The target is a polymerase beta nucleotidyltransferase domain-containing protein from Desulfurobacteriaceae. Its site is a largely helical surface with an adjoining loop, where hydrophobic side chains lie among charged ones.

Target sequence: MPLDLSIDREKEERFLEELRRIVLDLLNGKDCKVFLFGSRARGDYRRSSDADIAVEGLSEEEFKRFKRSLDELVEESFIPFTVDVVDLSRASDSLKEVVLKEGIEWK

The starting binder, a nanobody numbered sequentially along its chain: QVQLVESGGGLVQPGGRLRLSCAASGFSLIILAMQWYRQSPGTERELVAAISLSESITDYGDSVKGRFTISRDNAKTTVYLEMNSLKPEDTATYYCSAKLLRKEYWGRGTQVTVSS

This is the structural model for those sequences.
């Protein structure tokens, strides 16, 4: 249901902010855009929900390096949920529309 | 060269206050967490406080909750420990550490002695 008393929203927002800081630090100095999308952007997530991140403006090799580094840092972090990262530059038109519609710009 | 340098230790009376600082340098990678540990002779090292990259996630040892506050200045890559209401049992060598991708770096420690 929309509000789940078993979800500590303040705690979830702190983890999401931790994720945002990791992503921004990894992409510091890169000319790219970053969006949060999916259930955490819409606000209808559950505790088990992924955090969905889209990145636009990296070369394919830059994206692969970013994804690898992010995966390692998230694993070593306090973040308790899975992070899914998509390369928006090479994504389907339908995924680009989803991100355009609901995405929250981080960078 | 990665380096952590603690400062601010010393001799203080019970009920007193101290502020520890730890400056980190030589890091080219993201520092996920910065932490304070302490150790007295004959004991195991124990966590005092930890703070995350975003600064919004903190953790404290049970014996220091409400008396100690960890904070972090990411622009200076420095972590602080504000210690209030100090007790003789807080006497220890205090160590700064920084966590980076499965690797922890440690300072040499600073002595805190709480005694009349």
């Amino acid at each position: 249901m929309p509000l789940d008393l078993s979800i500590d929203r303040e705690k979830e927002e702190r983890f999401l902010e931790e994720l945002r800081r990791i992503v921004l630090d990894l992409l510091n100095g890169k000319d790219c855009k970053v969006f949060l999308f999916g259930s955490r952007a819409r606000g209808d997530y559950r505790r088990s929900s992924d955090a969905d991140i889209a990145v636009e403006g990296l070369s394919e090799e830059e994206f692969k390096r970013f994804k690898r580094s992010l995966d390692e840092l998230v694993e070593e972090s306090f973040i308790p949920f899975t992070v899914d990262v998509v390369d928006l530059s090479r994504a389907s038109d339908s995924l680009k529309e989803v991100v355009l519609k609901e995405g929250i710009e981080w960078k | 060269q990665v380096q952590l340098v603690e400062s601010g230790g010393g001799l203080v009376q019970p009920g007193g206050r101290l502020r520890l600082s730890c400056a980190a340098s030589g890091f080219s990678l993201i520092i996920l967490a910065m932490q304070w540990y302490r150790q007295s002779p004959g004991t195991e090292r124990e966590l005092v406080a930890a703070i995350s990259l975003s600064e919004s996630i903190t953790d404290y040892g049970d014996s220091v909750k409400g008396r100690f506050t960890i904070s972090r200045d990411n622009a200076k890559t420095t972590v602080y420990l504000e210690m209030n209401s100090l007790k003789p049992e807080d006497t220890a060598t205090y160590y700064c550490s920084a966590k980076l991708l499965r690797k922890e770096y440690w300072g040499r420690g600073t002595q805190v002695t709480v005694s009349s």

Every structure and binding outcome here comes from computation, and none has been measured. Substitutions are always in the binder, and the residues they contact are the target's. Each variant is compared with the parent sequence, the best design up to that point.

Problem. Binder Leu32 in CDR1 packs against the target's Ile22, Leu73 and Glu76. In CDR2, Ser54 hydrogen-bonds to Glu18 and Ser56 touches Arg14, while CDR3's Leu101 meets Glu72 and Leu73. Do L32Y, S54T, S56G and L101A disrupt the predicted association?

Solution. Yes, severely, and no reliable pose emerges. Tyrosine may crowd the space between helices while alanine gives up hydrophobic surface, but the four effects cannot be separated.

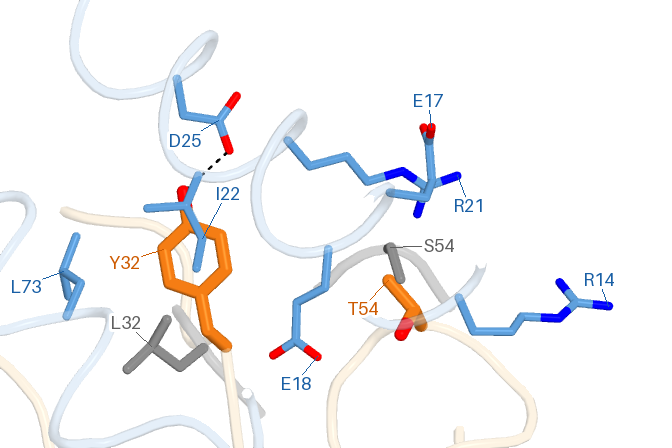
L32Y and S54T near Glu18, Ile22 and Leu73, with old side chains gray, new ones orange and target residues blue. Each close-up shows one of several predicted models, with close polar atoms joined by dashes; some don't hold up in repeat predictions, and the text doesn't count them.

Problem. Binder Ser52 hydrogen-bonds to Glu18 and touches Phe78, and Arg102 forms a salt bridge with Glu76. With L32I, S52F, S56M and R102Q, would the binder be predicted to hold on more firmly?

Solution. No, less firmly, and its placement becomes uncertain. Phenylalanine is much bulkier than serine and glutamine lacks arginine's charge, so either could contribute.

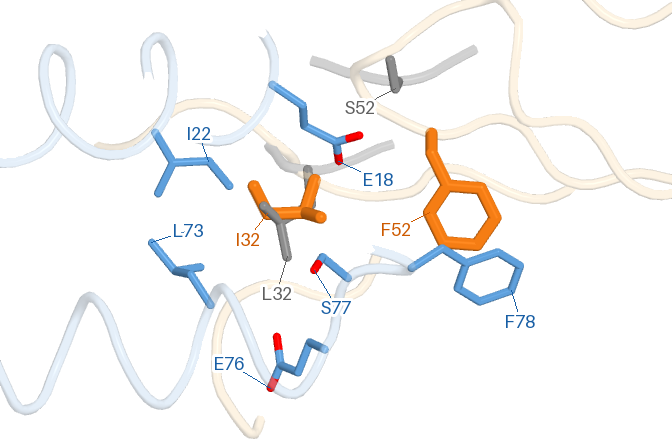
L32I and S52F among the target's Glu18, Ile22, Leu73 and Phe78.

Problem. S52G and R102G remove the side chains that bond to Glu18 and Glu76. Would they be expected to raise or lower binding?

Solution. Lower it, most likely, with no dependable pose. Losing two polar links at once may be costly, though one loss could account for everything.

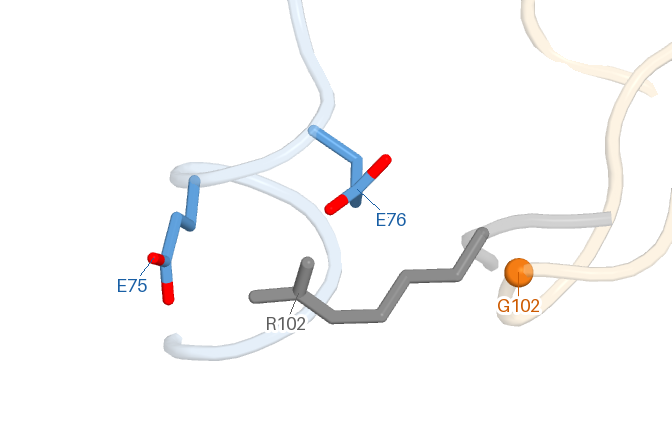
R102G, laid onto the parent's pose, beside the target's Glu75 and Glu76.

Problem. Binder Ile57 rests on Phe15, Glu18 and Phe78, next to Ser56 on Arg14. Is modelled complex formation favoured or disfavoured by S56L, I57V, L101I and R102G?

Solution. Disfavoured, and the variant finds no settled position. It shares R102G with the previous variant, which casts suspicion on the lost salt bridge and says little about the other substitutions.

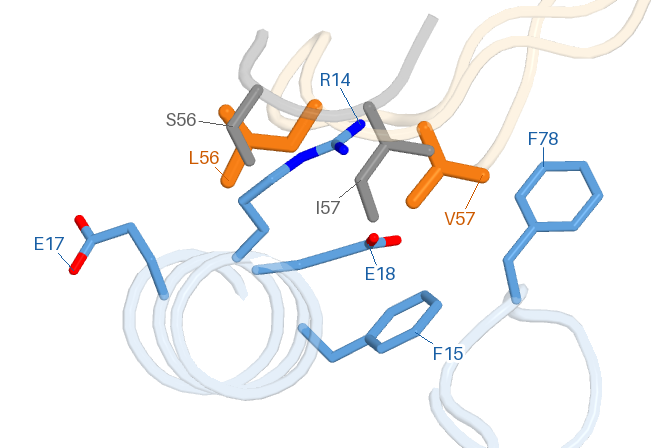
I57V and S56L near the target's Arg14, Phe15, Glu18 and Phe78.

Problem. Binder Leu53 packs against Arg21 and Ile22, and its backbone hydrogen-bonds to Glu18. Would L53M, S56G, I57V and R102K tighten or loosen the predicted grip?

Solution. Loosen it, leaving the pose in doubt. Lysine preserves the charge at 102, so charge there does not seem sufficient, although the three CDR2 changes may be responsible instead.

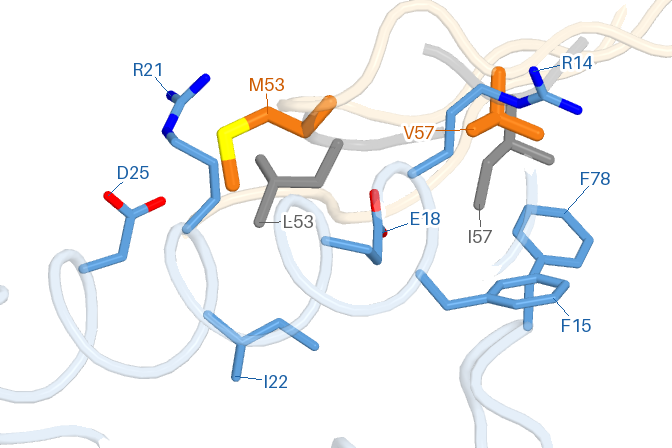
I57V and L53M, laid onto the parent's pose, near Phe15, Arg21, Ile22 and Phe78.

Problem. Binder Leu53 and Ser54 both hydrogen-bond to Glu18, and Ser54 also touches Glu17. Do L53G and S54G disrupt association in the model?

Solution. Yes, badly, and no credible complex remains. Consecutive glycines remove the leucine's packing and the serine's hydroxyl, and probably loosen the backbone that cradles Glu18.

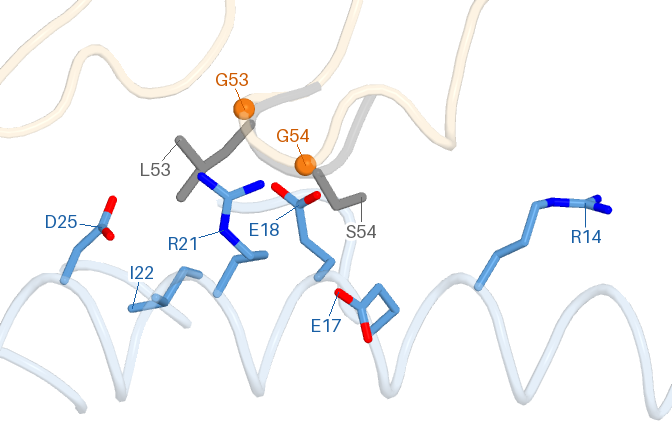
S54G and L53G, laid onto the parent's pose, facing Glu17, Glu18, Arg21 and Ile22.

Problem. Binder Leu29 in CDR1 makes no consistent target contact, whereas Leu101 lies against Glu72 and Leu73. With L29G and L101I, is a firmer hold predicted?

Solution. Yes, a firmer one, and this becomes the parent sequence. Ile101 keeps the same partners and Gly29 still has no regular partner, so the contacts do not explain the gain. Glycine might relax CDR1, or isoleucine's branching might steady CDR3.

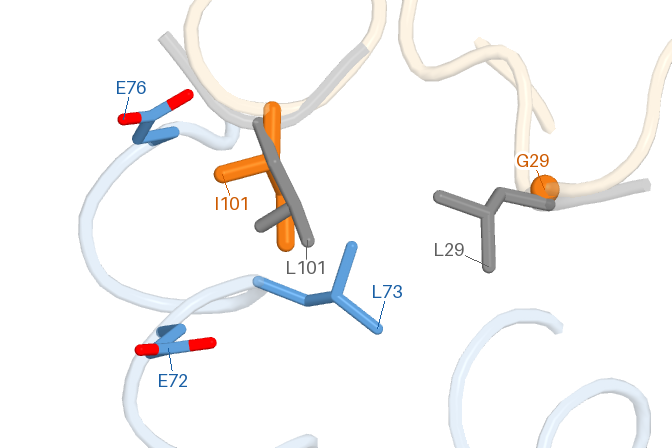
L101I and L29G, shown with the target's Glu72, Leu73 and Glu76.

Problem. Binder Ile30 now covers Asp25, Leu26 and Leu73, Ser52 still bonds to Glu18, and Ser56 bonds to Arg14's backbone. Would I30V, S52D, S56T and the reversion I101L be expected to raise or lower binding?

Solution. Lower it sharply, most likely, with no trustworthy pose. Aspartate would put a negative charge beside Glu18, making repulsion a plausible cause, though valine also offers less surface to the target's leucines.

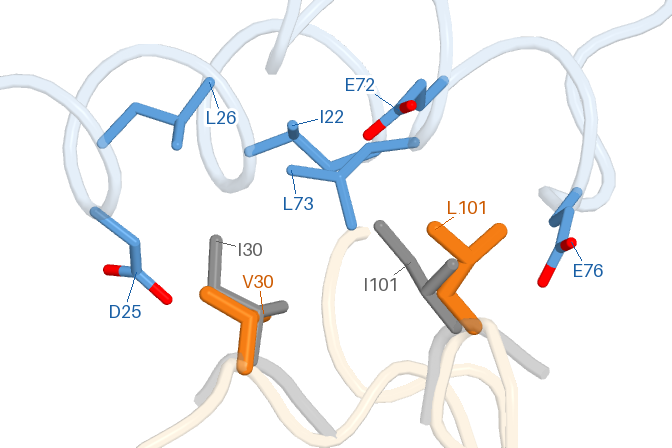
I101L and I30V, laid onto the parent's pose, near Asp25, Leu26, Glu72 and Leu73.

Problem. Together, binder Ile30 and Leu32 cover the hydrophobic patch of Ile22, Leu26 and Leu73. Do I30P and L32P favour or disfavour the predicted complex?

Solution. They strongly disfavour it, and the binder's position is unresolved. Proline has a short reach and restricts the backbone, so a pair probably distorts CDR1.

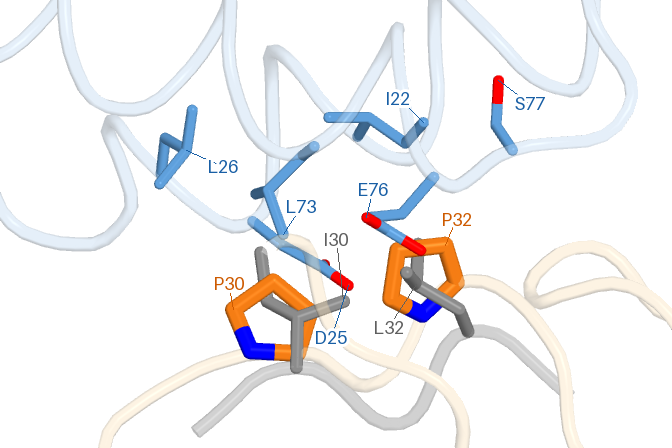
L32P and I30P near the target's Ile22, Leu26 and Leu73.

Problem. Binder Leu53 reaches Arg21 and Ile22, and Ile57 sits against Phe15 and Phe78. Would L53V and I57Q tighten or loosen the modelled grip?

Solution. Loosen it greatly, with no convincing pose. Valine may fall short of Ile22, and glutamine's polar amide seems a poor partner for two phenyl rings.

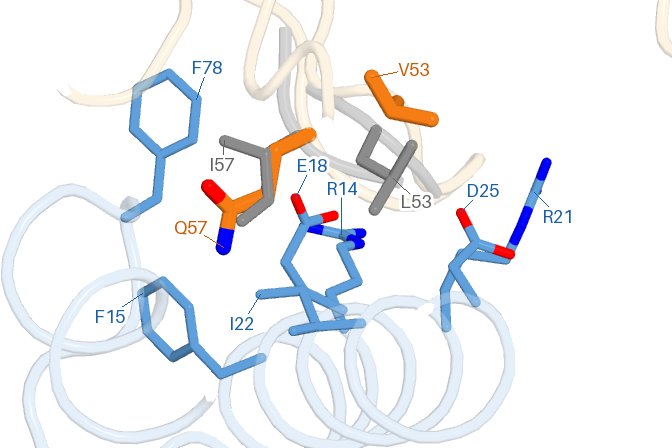
L53V and I57Q, laid onto the parent's pose, near Phe15, Arg21, Ile22 and Phe78.

Problem. Binder Leu32 touches Ile22, Leu73 and Glu76, and Ser56 bonds to and packs against Arg14. Do L32I and S56L disrupt the predicted association?

Solution. No, association is strongly promoted, and both are carried forward. Ile32 keeps Ile22 and Leu73 and exchanges Glu76 for Ser77. Leu56 lies along Arg14 and Glu17, with its backbone bonded to Arg14. Binder Ile57 gains Arg14 and Lys99 gains packing and a salt bridge with Glu76, while Ser54 leaves Glu17 and Arg102 loses a backbone bond to Glu76.

Leucine probably suits the nonpolar stems of those long charged side chains, though credit belongs to the pair. Each appeared in a losing variant earlier, so a group's failure need not condemn every member.

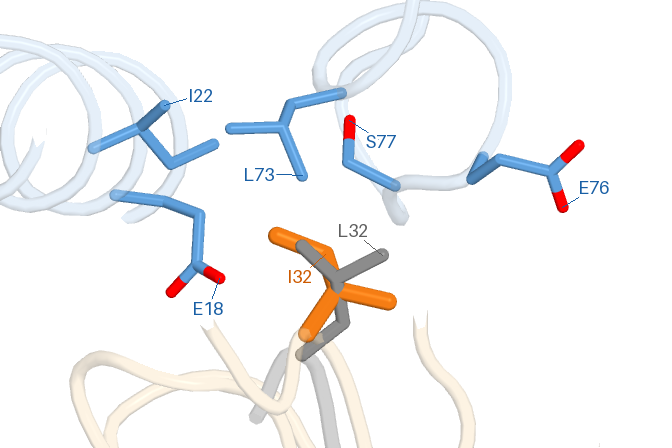
L32I among the target's Ile22, Leu73, Glu76 and Ser77.

Problem. Binder Glu55 only grazes Glu18, while Leu56 lies along Arg14 and Glu17. Would E55V and L56Y give a firmer hold in the model?

Solution. No, a far weaker one, without a reliable pose. A rigid ring may not fit where leucine does, or valine may strain the CDR2 turn.

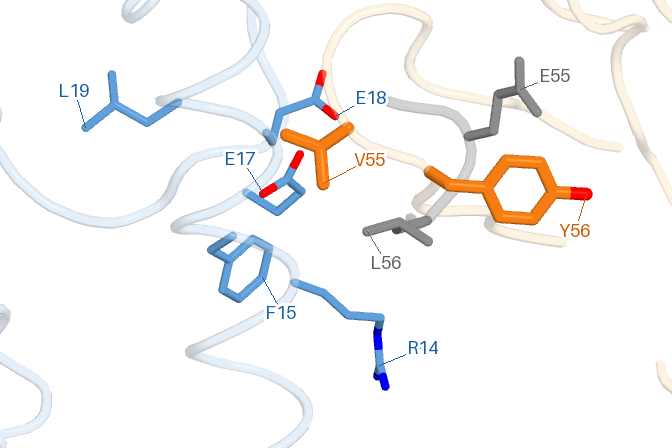
L56Y and E55V, laid onto the parent's pose, near Arg14, Glu17 and Glu18.

Problem. Binder Ala33 in CDR1 just brushes Phe78, Ser52 bonds to Glu18, Glu55 lies near it, and Ile57 touches Arg14, Phe15, Glu18 and Phe78. Would A33I, S52G, E55G and I57V be expected to raise or lower binding?

Solution. Raise it, most likely, and all four join the parent sequence. Ile33 packs against the loop residues Ser77 and Phe78, and Val57 keeps every partner except Glu18. Both glycines make only faint contact. Ser54 regains Glu17, and Lys99 loses its packing on Glu76 but keeps the salt bridge.

Ser52's hydrogen bond is evidently dispensable here. Added hydrophobic contact and one less negative charge near Glu18 may both help, but neither is tested alone.

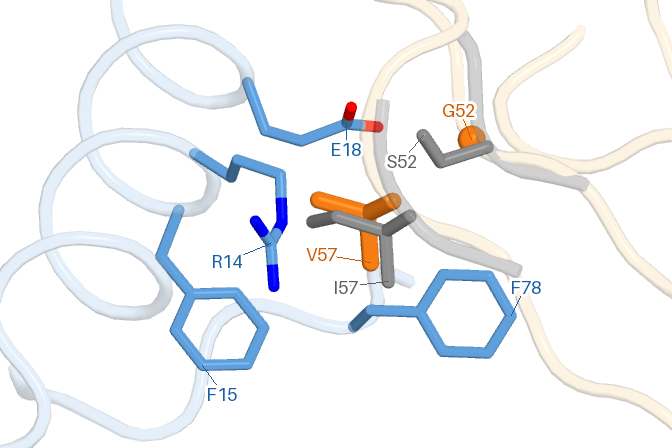
I57V and S52G beside the target's Arg14, Phe15, Glu18 and Phe78.

Problem. Binder Ile30 covers Asp25, Leu26 and Leu73, while CDR3's Leu100 scarcely reaches Glu76. Is the computed complex favoured or disfavoured by I30H and L100F?

Solution. Heavily disfavoured. His30 hydrogen-bonds to Asp25 but abandons both leucines, and Phe100 remains peripheral. Binder Ile101 loses Glu72 and Leu73, although its backbone and Arg102's now bond to Glu76. The new hydrogen bonds apparently cannot repay the lost hydrophobic packing.

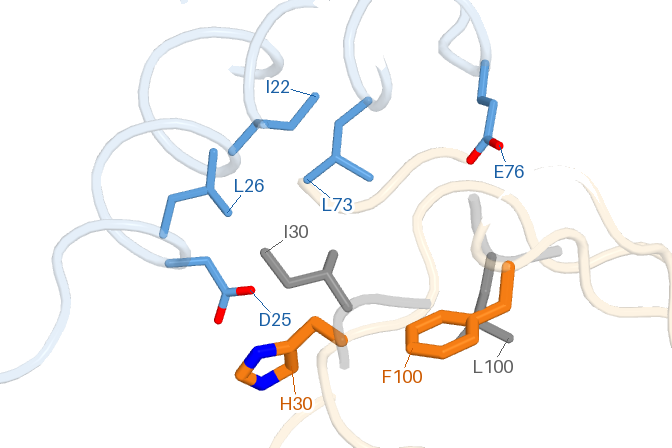
I30H and L100F near the target's Asp25, Leu26, Leu73 and Glu76.

Problem. Binder Ile30 and Ile32 cover the patch around Leu73, Ala50 in CDR2 touches Phe78, and Ser54 bonds to Glu18. Would I30Y, I32W, A50P and S54R tighten or loosen the predicted grip?

Solution. Loosen it drastically, and no clear pose survives. Large rings probably overfill the patch, proline may disturb its strand, and arginine may be too long to replace serine's close bond.

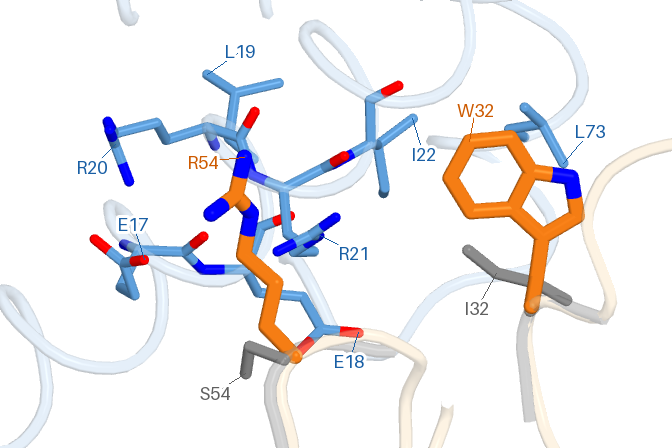
I32W and S54R, laid onto the parent's pose, near Glu17, Glu18, Ile22 and Leu73.

Problem. Binder Ile32 fits against Ile22, Leu73 and Ser77, and Leu100 sits at the edge of Glu76. Do I32F and L100R disrupt the modelled association?

Solution. Yes, severely. Phe32 retains only Leu73, and Arg100 hardly meets Glu76 despite its opposite charge. Binder Ile30 loses Leu26 and Leu73, and Ile33 loses Ser77. The ring probably props CDR1 away from the surface, consistent with the losing variants carrying tyrosine or tryptophan here.

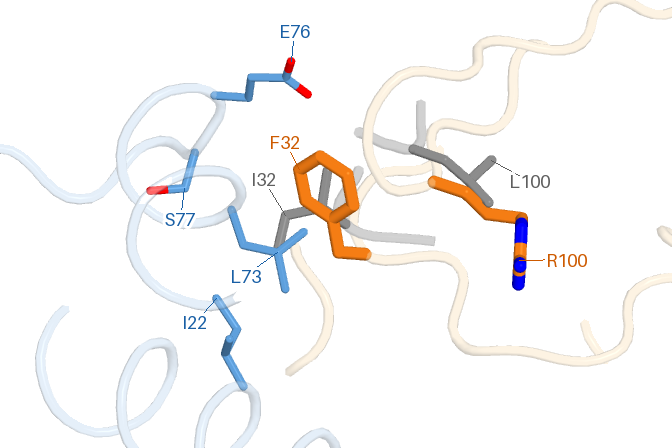
I32F and L100R near the target's Ile22, Leu73, Glu76 and Ser77.

The best design carries L29G, L32I, A33I, S52G, E55G, S56L, I57V and L101I. It has a confidently modelled interface and is predicted to bind far better than the starting nanobody.

Final sequence: QVQLVESGGGLVQPGGRLRLSCAASGFSGIIIIMQWYRQSPGTERELVAAIGLSGLVTDYGDSVKGRFTISRDNAKTTVYLEMNSLKPEDTATYYCSAKLIRKEYWGRGTQVTVSS

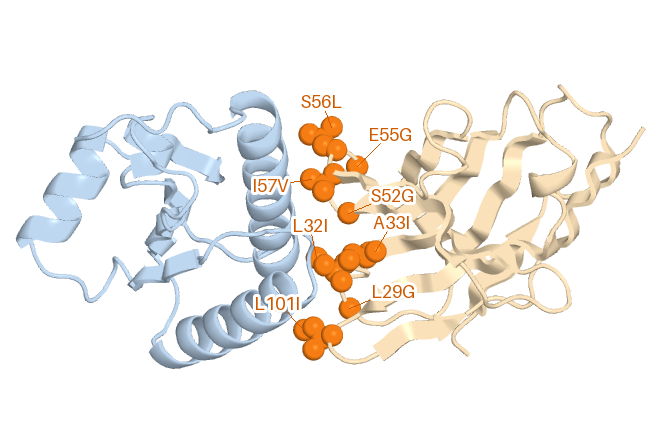
The final complex, with the target pale blue, the binder pale orange and side chains that differ from the start as orange spheres.

For this target, the predictions favour branched aliphatic side chains. Binder Ile30, Ile32 and Ile101 cover the patch formed by the target's Ile22, Leu26 and Leu73. Ile33, Ala50 and Val57 meet Phe78, with Val57 also reaching Phe15. Leu53 and Leu56 lie along Arg21 and Arg14 respectively.

The favoured polar anchors are the binder's backbone at 53 and 54 and the Ser54 hydroxyl, all bonded to Glu18, and Lys99 paired with Glu76. Arg102 is prudent to keep, since every variant replacing it fares worse, although it has no steady contact in the final model.

The predictions discourage aromatic rings at binder positions 30, 32 and 56, prolines in CDR1, shortening Leu53, a polar side chain at 57, acidic residues near Glu18, and trading hydrophobic packing for hydrogen bonds. Because the substitutions are tested in groups, these preferences remain inferences.